Editing a nanobody against a Streptomyces peptidoglycan-binding domain

A threonine sits in a loop just beyond a helix of the target, a peptidoglycan-binding domain-containing protein from Streptomyces. With both a hydroxyl and a methyl group, it offers a binder polar and nonpolar contact in one small side chain. The binder here was a nanobody, edited one residue at a time, and each mutant was compared with the baseline, the best design up to that point. Every structure and every verdict on binding came from computation, with no measurement behind it.

Target sequence: MSGPAAPAAAPSSASSTSASATGSTPQATSWRTSDTLRSGDSGPEVTELQQRLAEASLYTGPMDGTYSESVEDAVRAFQRDRHVRGDPRGAYGPNTRRALESETQEP

Starting nanobody: QVQLQESGGGLVQAGGSLRLSCAASGSIFRIIYTGWYRQAPGKQRELLASILSNGSTEYADSVKDRFTISRDNAKNTVYLQINSLKPEDTAVYYCNSLIRTSSGRLRFYWGQGTQVTVSS

Backbone model:
């Protein structure tokens, strides 16, 4: 008769957090949402925004994937003209995205 | 397939004029946006003028008194009239269009460029 081997217990572990510290000041930009595009952002999501704003007749700048002042102005104009609420003015947040996507076509 | 072709460039004396054309061909439903750019050697490409499907236009400050963008929807062609040309306008001129194709896809297209050379 052989007995089964006992299973090994997993070690519990202390998680070690590398505390850097305490006195760090967390600053710079306090507020970000993961789905909002804003001035300084770049990438294919900004290129899509530029395309949709041009389809809505609000953006005449370069289609370069950079969230410039011209993109910000077009987003602000869209928010004003469509009475979008709930997003920062000039930033492409979830409410603005929903409204713009409802009147433009996916690329 | 959709293609853009620029034409109308060439050698011109300072003070002269040219009309550049950006003709789109292929299965096109609608041209949403066209931008005219130029690039001189050693410089970055710069946007000079743009036009939307509703006719709205925008111009770079450096050219707004001398350049005019227009479109002919029946020919799927966008024009750039460039007047009072100066040697510093020497560059390759490109068009870039955002086009909805007949299959419904939205795509950017670039032309191959047309050289403009302004002699003094």
């Amino acid at each position: 008769m052989s007995g089964p081997a006992a299973p090994a217990a997993a070690p519990s572990s202390a998680s070690s957090t590398s505390a850097s510290a305490t006195g760090s000041t967390p600053q710079a930009t306090s507020w970000r949402t993961s789905d909002t595009l804003r001035s300084g952002d770049s990438g294919p999501e900004v290129t899509e925004l530029q395309q949709r704003l041009a389809e809505a007749s609000l953006y005449t700048g370069p289609m370069d994937g950079t969230y410039s002042e011209s993109v910000e102005d077009a987003v602000r104009a869209f928010q004003r003209d469509r009475h979008v609420r709930g997003d920062p003015r000039g930033a492409y947040g979830p409410n603005t995205r929903r409204a713009l996507e409802s009147e433009t076509q996916e690329p | 397939q959709v293609q853009l072709q620029e034409s109308g460039g060439g050698l011109v004396q300072a003070g002269g004029s040219l009309r550049l054309s950006c003709a789109a061909s292929g299965s096109i439903f609608r041209i949403i946006y066209t931008g005219w750019y130029r690039q001189a050697p050693g410089k970055q490409r710069e946007l000079l003028a743009s036009i939307l499907s509703n006719g709205s236009t925008e111009y770079a400050d450096s050219v707004k008194d001398r350049f005019t963008i227009s479109r002919d929807n029946a020919k799927n062609t966008v024009y750039l009239q460039i007047n009072s040309l100066k040697p510093e306008d020497t560059a390759v001129y490109y068009c870039n269009s955002l086009i909805r194709t007949s299959s419904g896809r939205l795509r950017f297209y670039w032309g191959q460029g047309t050289q403009v050379t302004v002699s003094s």

Residues are numbered sequentially along each chain, without an antibody numbering scheme. The threonine is the target's Thr60, in a loop stretch running from Ser57 to Met63. At the start, the nanobody met this stretch with CDR1, CDR2 and framework Leu47. CDR3 reached the target's helix at Gln51 and Glu55, where the binder's Arg100 formed a salt bridge, and extended to the target's tail at Gln105 and Pro107.

The first mutant changed Leu52 to Met in CDR2, where the leucine rested against the target's Ala54, Ser57 and Thr60. It was predicted to bind far worse. No reliable bound arrangement emerged, so there were no new contacts to inspect. Methionine is also hydrophobic but is longer and more flexible, which suggests that leucine's compact, branched shape mattered.

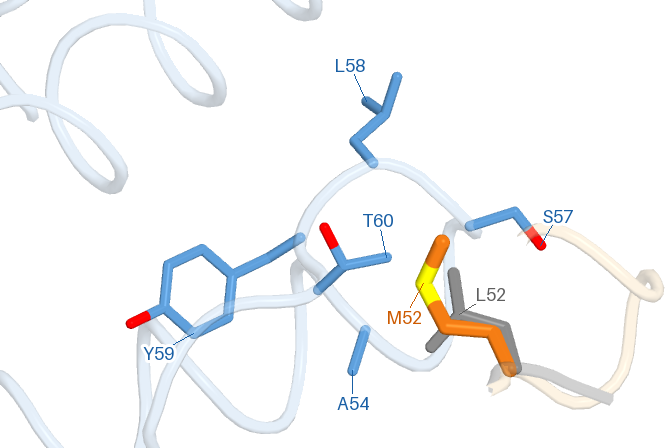
Leu52 to Met, laid onto the earlier design's pose, with the old side chain in gray, the new one in orange and target residues, including Ala54, Ser57 and Thr60, in blue. Only one of the repeated predictions is pictured each time, with dashes for its possible hydrogen bonds; some don't hold up in repeat predictions, and the text doesn't count them.

Ser56 to Arg altered a CDR2 residue that had no consistent contact with the target. This edit was expected to help, and it entered the baseline. The arginine hydrogen-bonded to the backbone of the target's Ser57 and lay against Thr60, while the binder's Leu52 gained contact with the target's Tyr59. Arginine's length probably let it reach a loop that serine could not.

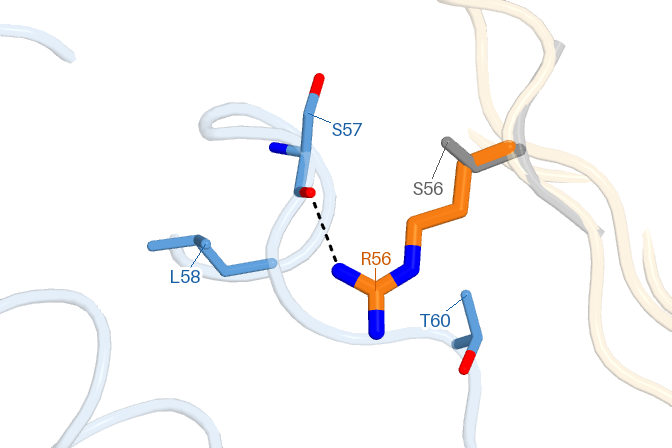
Ser56 to Arg, with the target's Ser57, Leu58 and Thr60.

In CDR1, Tyr33 was changed to Leu. The tyrosine touched the target's Thr60 and Met63 and hydrogen-bonded to the backbone of Gly61. The edit was predicted to be very damaging, and the complex could not be modelled with confidence. Leucine has neither the broad ring nor the hydroxyl, and either loss could have been responsible.

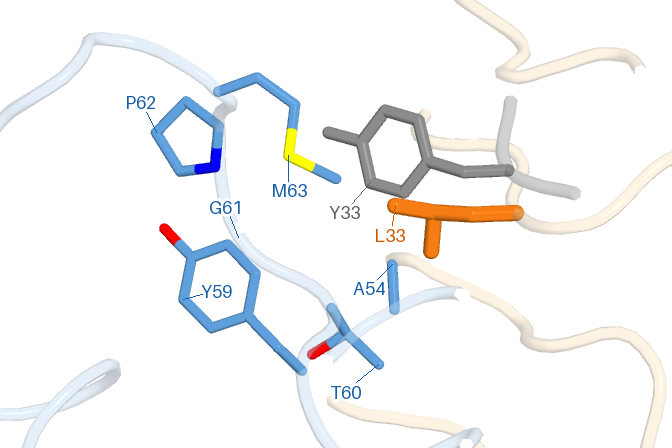
Tyr33 to Leu, with target residues including Thr60, Gly61 and Met63.

Ser50 to Asn replaced a CDR2 residue that hydrogen-bonded to the backbone of the target's Thr60. Much weaker binding was predicted, with no dependable placement of the nanobody. Asparagine can form hydrogen bonds too, but its larger amide may not have fitted so close to the target's main chain.

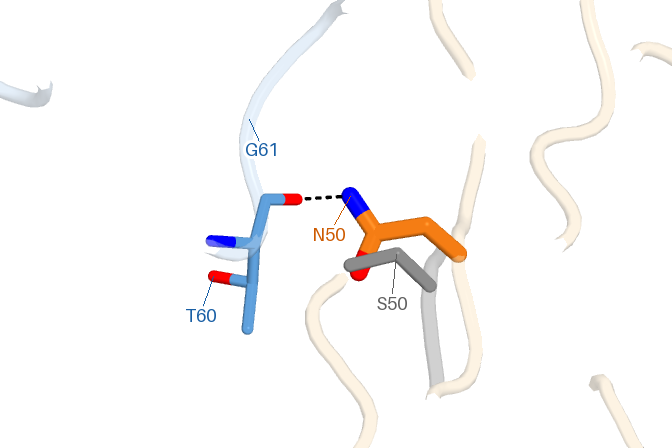
Ser50 to Asn, with the target's Thr60 and Gly61.

Leu106 to Val shortened a CDR3 side chain that leaned on the target's Pro107. This was expected to hurt badly, and the mutant yielded no trustworthy complex. In this baseline, valine may have been unable to replace leucine's contact with the tail, though there was no reliable structure to confirm that.

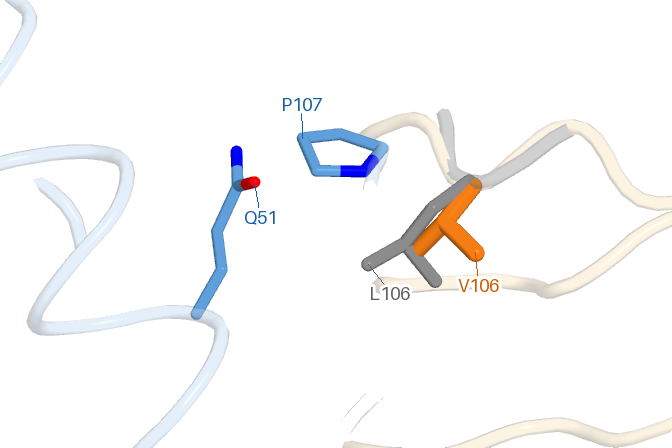
Leu106 to Val, laid onto the earlier design's pose, with the target's Gln51 and Pro107.

Another mutant changed Arg56 to Asp, at the binder residue that bonded to the target's Ser57 backbone and touched Thr60. It was predicted to bind far worse, and its position on the target was left uncertain. Aspartate is short and cannot donate a hydrogen bond from its charged side chain. Its negative charge may also have been unwelcome beside the loop's backbone oxygens.

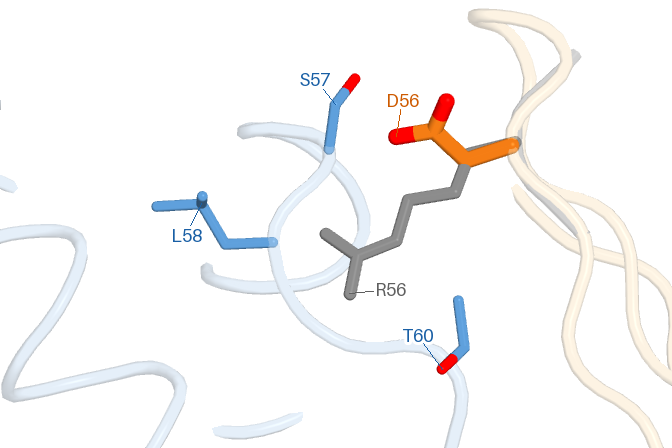
Arg56 to Asp, laid onto the earlier design's pose, with the target's Ser57, Leu58 and Thr60.

Arg56 to Asn put a neutral amide at the same spot, against the target's Ser57 and Thr60. The prediction was for worse binding. Asparagine only grazed Ser57, and the binder's Arg100 lost a hydrogen bond it had been making to the backbone of the target's Gln105. The amide apparently failed to replace arginine's hold on the loop, though it did less predicted harm than the acid.

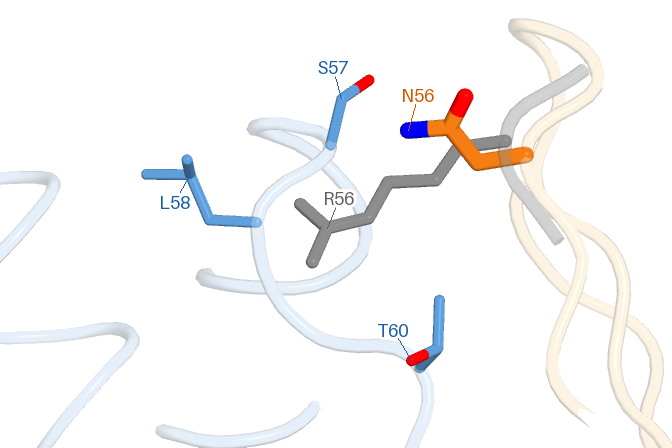
Arg56 to Asn, with the target's Ser57, Leu58 and Thr60.

Phe108 to Leu changed a CDR3 residue that lay against the target's Gln51 and Met63. The edit was predicted to be strongly advantageous and was carried forward. Leucine kept only the Met63 contact, but the binder's framework Tyr37 now touched the target's Pro62 and hydrogen-bonded to the Met63 backbone, and the binder's Tyr33 reached the target's Ala54. Some contacts disappeared: those of the binder's Ile32 with Ala54 and Leu52 with Tyr59, and the bond from Arg100 to Gln105. Removing the bulky ring plausibly let the framework settle closer to the loop, a gain that outweighed those losses.

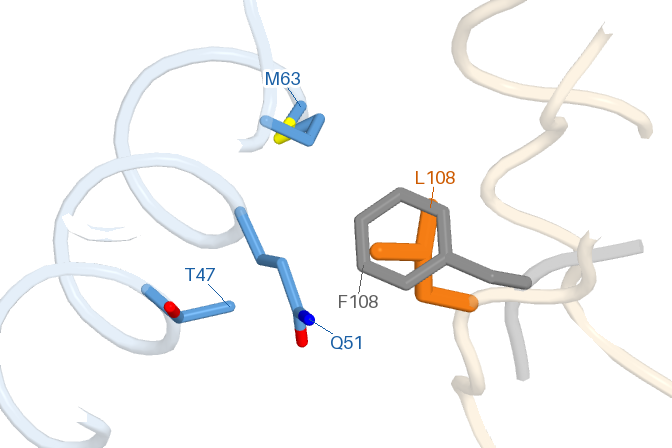
Phe108 to Leu, with the target's Thr47, Gln51 and Met63.

Leu52 to Gln placed a polar side chain where the leucine now touched the target's Ser57 and Thr60. Far worse binding was predicted. Glutamine kept the Thr60 contact and even hydrogen-bonded to the target's Tyr59 backbone, but the binder's Ile32 and Tyr33 lost contact with the target's Glu55 and Ala54, respectively. The new bond evidently did not make up for a poorer fit against the helix.

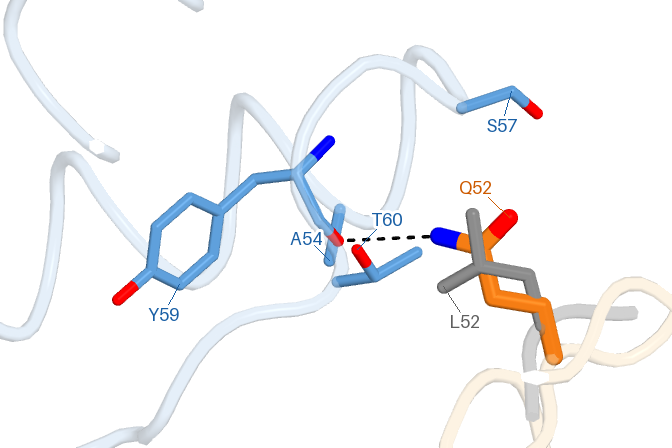
Leu52 to Gln, with the target's Ala54, Ser57, Tyr59 and Thr60.

Leu106 to Val was then tried on the baseline containing Leu108, in which Leu106 only brushed the target's Glu55, Gln105 and Pro107. This mutant was predicted to bind better and became the baseline. Valine sat firmly against Glu55 and Gln105, while the binder's Arg100 gave up its contact with Gln105. The two tests of this edit differed only at binder position 108, so Leu108 had probably repositioned CDR3 enough for the smaller residue to fit. An edit's effect can reverse when a neighbor changes.

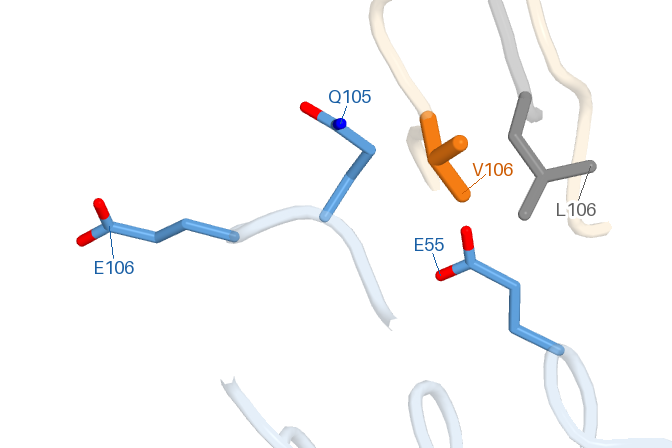
Leu106 to Val, with the target's Glu55, Gln105 and Glu106.

Val106 to Phe introduced an aromatic ring where valine met the target's Glu55 and Gln105. It was expected to hurt. Phenylalanine retained Gln105 but touched the target's Gln51 in place of Glu55, suggesting that the ring was too large for the spot valine had filled.

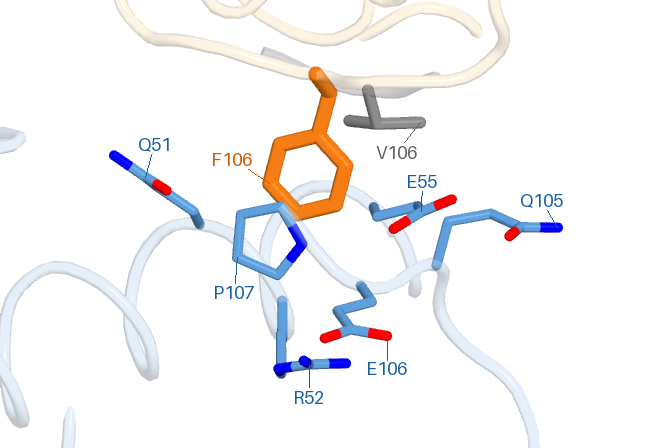
Val106 to Phe, with target residues including Gln51, Glu55 and Gln105.

Arg56 to Pro replaced a binder residue whose only steady contact by then was with the target's Thr60. The edit was predicted to be tolerated, with no clear gain, so the baseline stayed. Proline made only faint contact with Thr60, and the binder's Leu52 regained the target's Ala54. With its bond to Ser57 already gone, arginine may have had less to contribute than before.

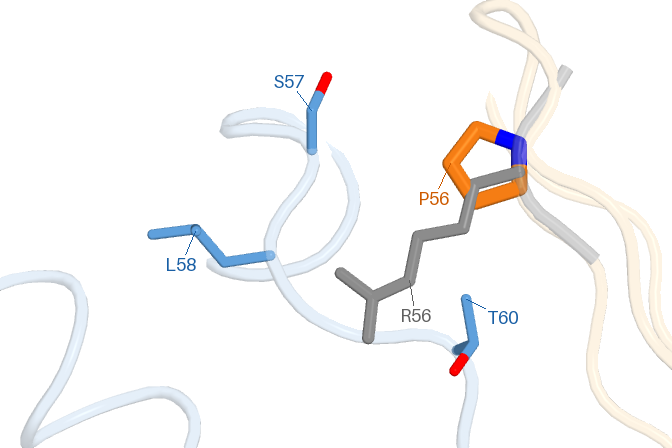
Arg56 to Pro, with the target's Ser57, Leu58 and Thr60.

Glu58 to Tyr changed a CDR2 residue that both lay against the target's Thr60 and hydrogen-bonded to it. Predicted binding was about the same, and the edit was not kept. Tyrosine scarcely met Thr60 and formed no such bond. The contacts do not explain why this cost so little, but the glutamate appeared dispensable.

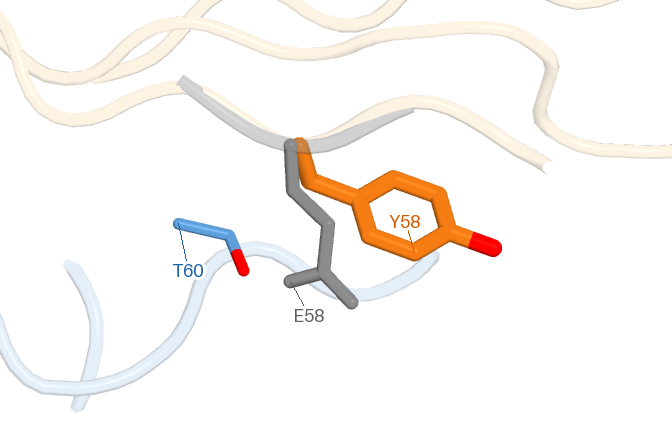
Glu58 to Tyr, with the old binder laid onto the new pose and the target's Thr60 shown.

Arg56 to Thr put a small polar residue in place of the arginine resting on the target's Thr60. It was expected neither to help nor to hurt, and arginine remained. The new side chain only skimmed Thr60. Like the proline result, this suggested that the baseline no longer depended on a long or positive side chain here.

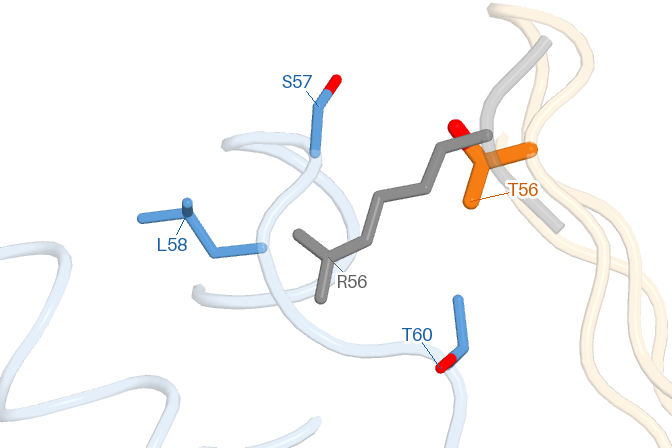
Arg56 to Thr, with the target's Ser57, Leu58 and Thr60.

Leu52 to Asp brought a negative charge to the binder position that contacted the target's Ser57 and Thr60. This was predicted to be severely damaging. The nanobody shifted on the target, and aspartate hardly reached either residue. The binder's Arg56 also lost its contact with Thr60, and Glu58 its hydrogen bond. Taken with methionine and glutamine, the result implied a need for both leucine's shape and its nonpolar surface.

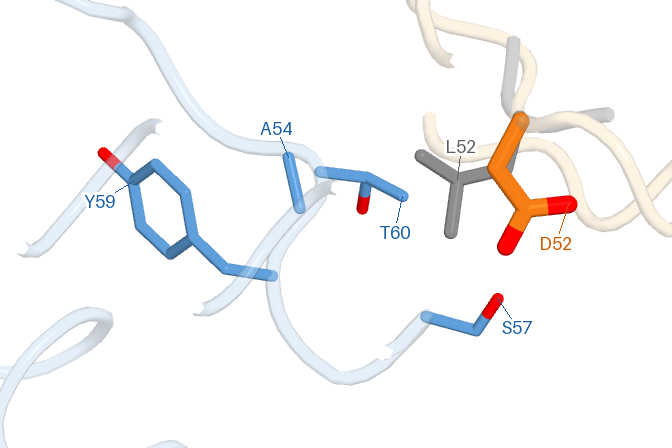
Leu52 to Asp, with the target's Ala54, Ser57, Tyr59 and Thr60.

Tyr33 to Asn exchanged the binder's ring for a small amide. The tyrosine had spanned the target's Ala54, Thr60 and Met63 while bonding to the Gly61 backbone. The mutant was predicted to bind much worse. Asparagine made only glancing contact with the target's Ala54, Tyr59 and Met63, and the binder's Glu58 lost its bond to Thr60, although Arg100 regained the target's Gln105. Since leucine had also fared badly, tyrosine's combination of reach, ring and hydroxyl was probably what suited this site.

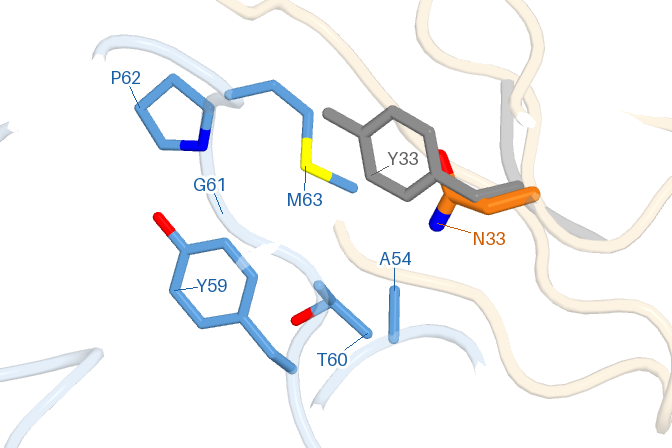
Tyr33 to Asn, with target residues including Ala54, Tyr59, Gly61 and Met63.

Ser50 to Asp replaced the binder's hydroxyl that bonded to the target's Thr60 backbone. The edit was expected to hurt greatly, and no convincing complex was obtained. As with asparagine, extra bulk was a likely cause, perhaps compounded by burying a charge.

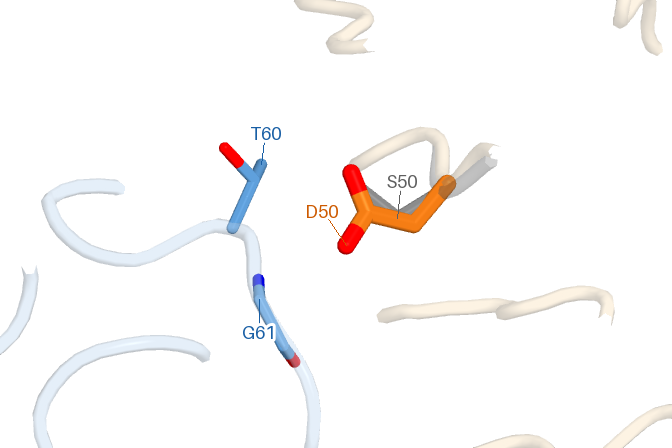
Ser50 to Asp, with the target's Thr60 and Gly61.

The best design overall carried Ser56 to Arg, Phe108 to Leu and Leu106 to Val. It was predicted to bind far better than the starting nanobody, with a confidently modelled interface.

Its sequence: QVQLQESGGGLVQAGGSLRLSCAASGSIFRIIYTGWYRQAPGKQRELLASILSNGRTEYADSVKDRFTISRDNAKNTVYLQINSLKPEDTAVYYCNSLIRTSSGRVRLYWGQGTQVTVSS

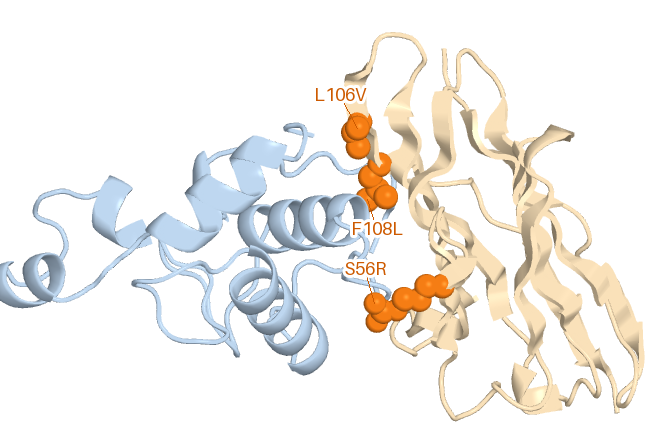
The whole final complex, with the target in pale blue, the binder in pale orange and the side chains that differ from the start as orange spheres.

The predictions favor a binder that fits closely along the target's loop from Ser57 to Met63 and bonds to its backbone. On the binder, that means a tyrosine at 33 bridging helix and loop, a small serine at 50 against the Thr60 backbone and a branched, nonpolar leucine at 52. Every replacement tried at these positions was predicted to be very damaging. In CDR3 they favor modest aliphatic side chains over phenylalanine: leucine at 108, which appears to let Tyr37 reach the target's Pro62 and Met63, and valine at 106, but only alongside Leu108. The binder's Ile32, Leu47, Leu98 and salt-bridging Arg100 also lined the interface but were never edited. Positions 56 and 58 look more permissive: arginine at 56 gave a predicted gain, proline or threonine later matched it, and tyrosine could stand in at 58. The predictions argue against acidic residues at 50, 52 and 56, asparagine at 56, extra bulk at 50, and giving up a close fit for one new hydrogen bond.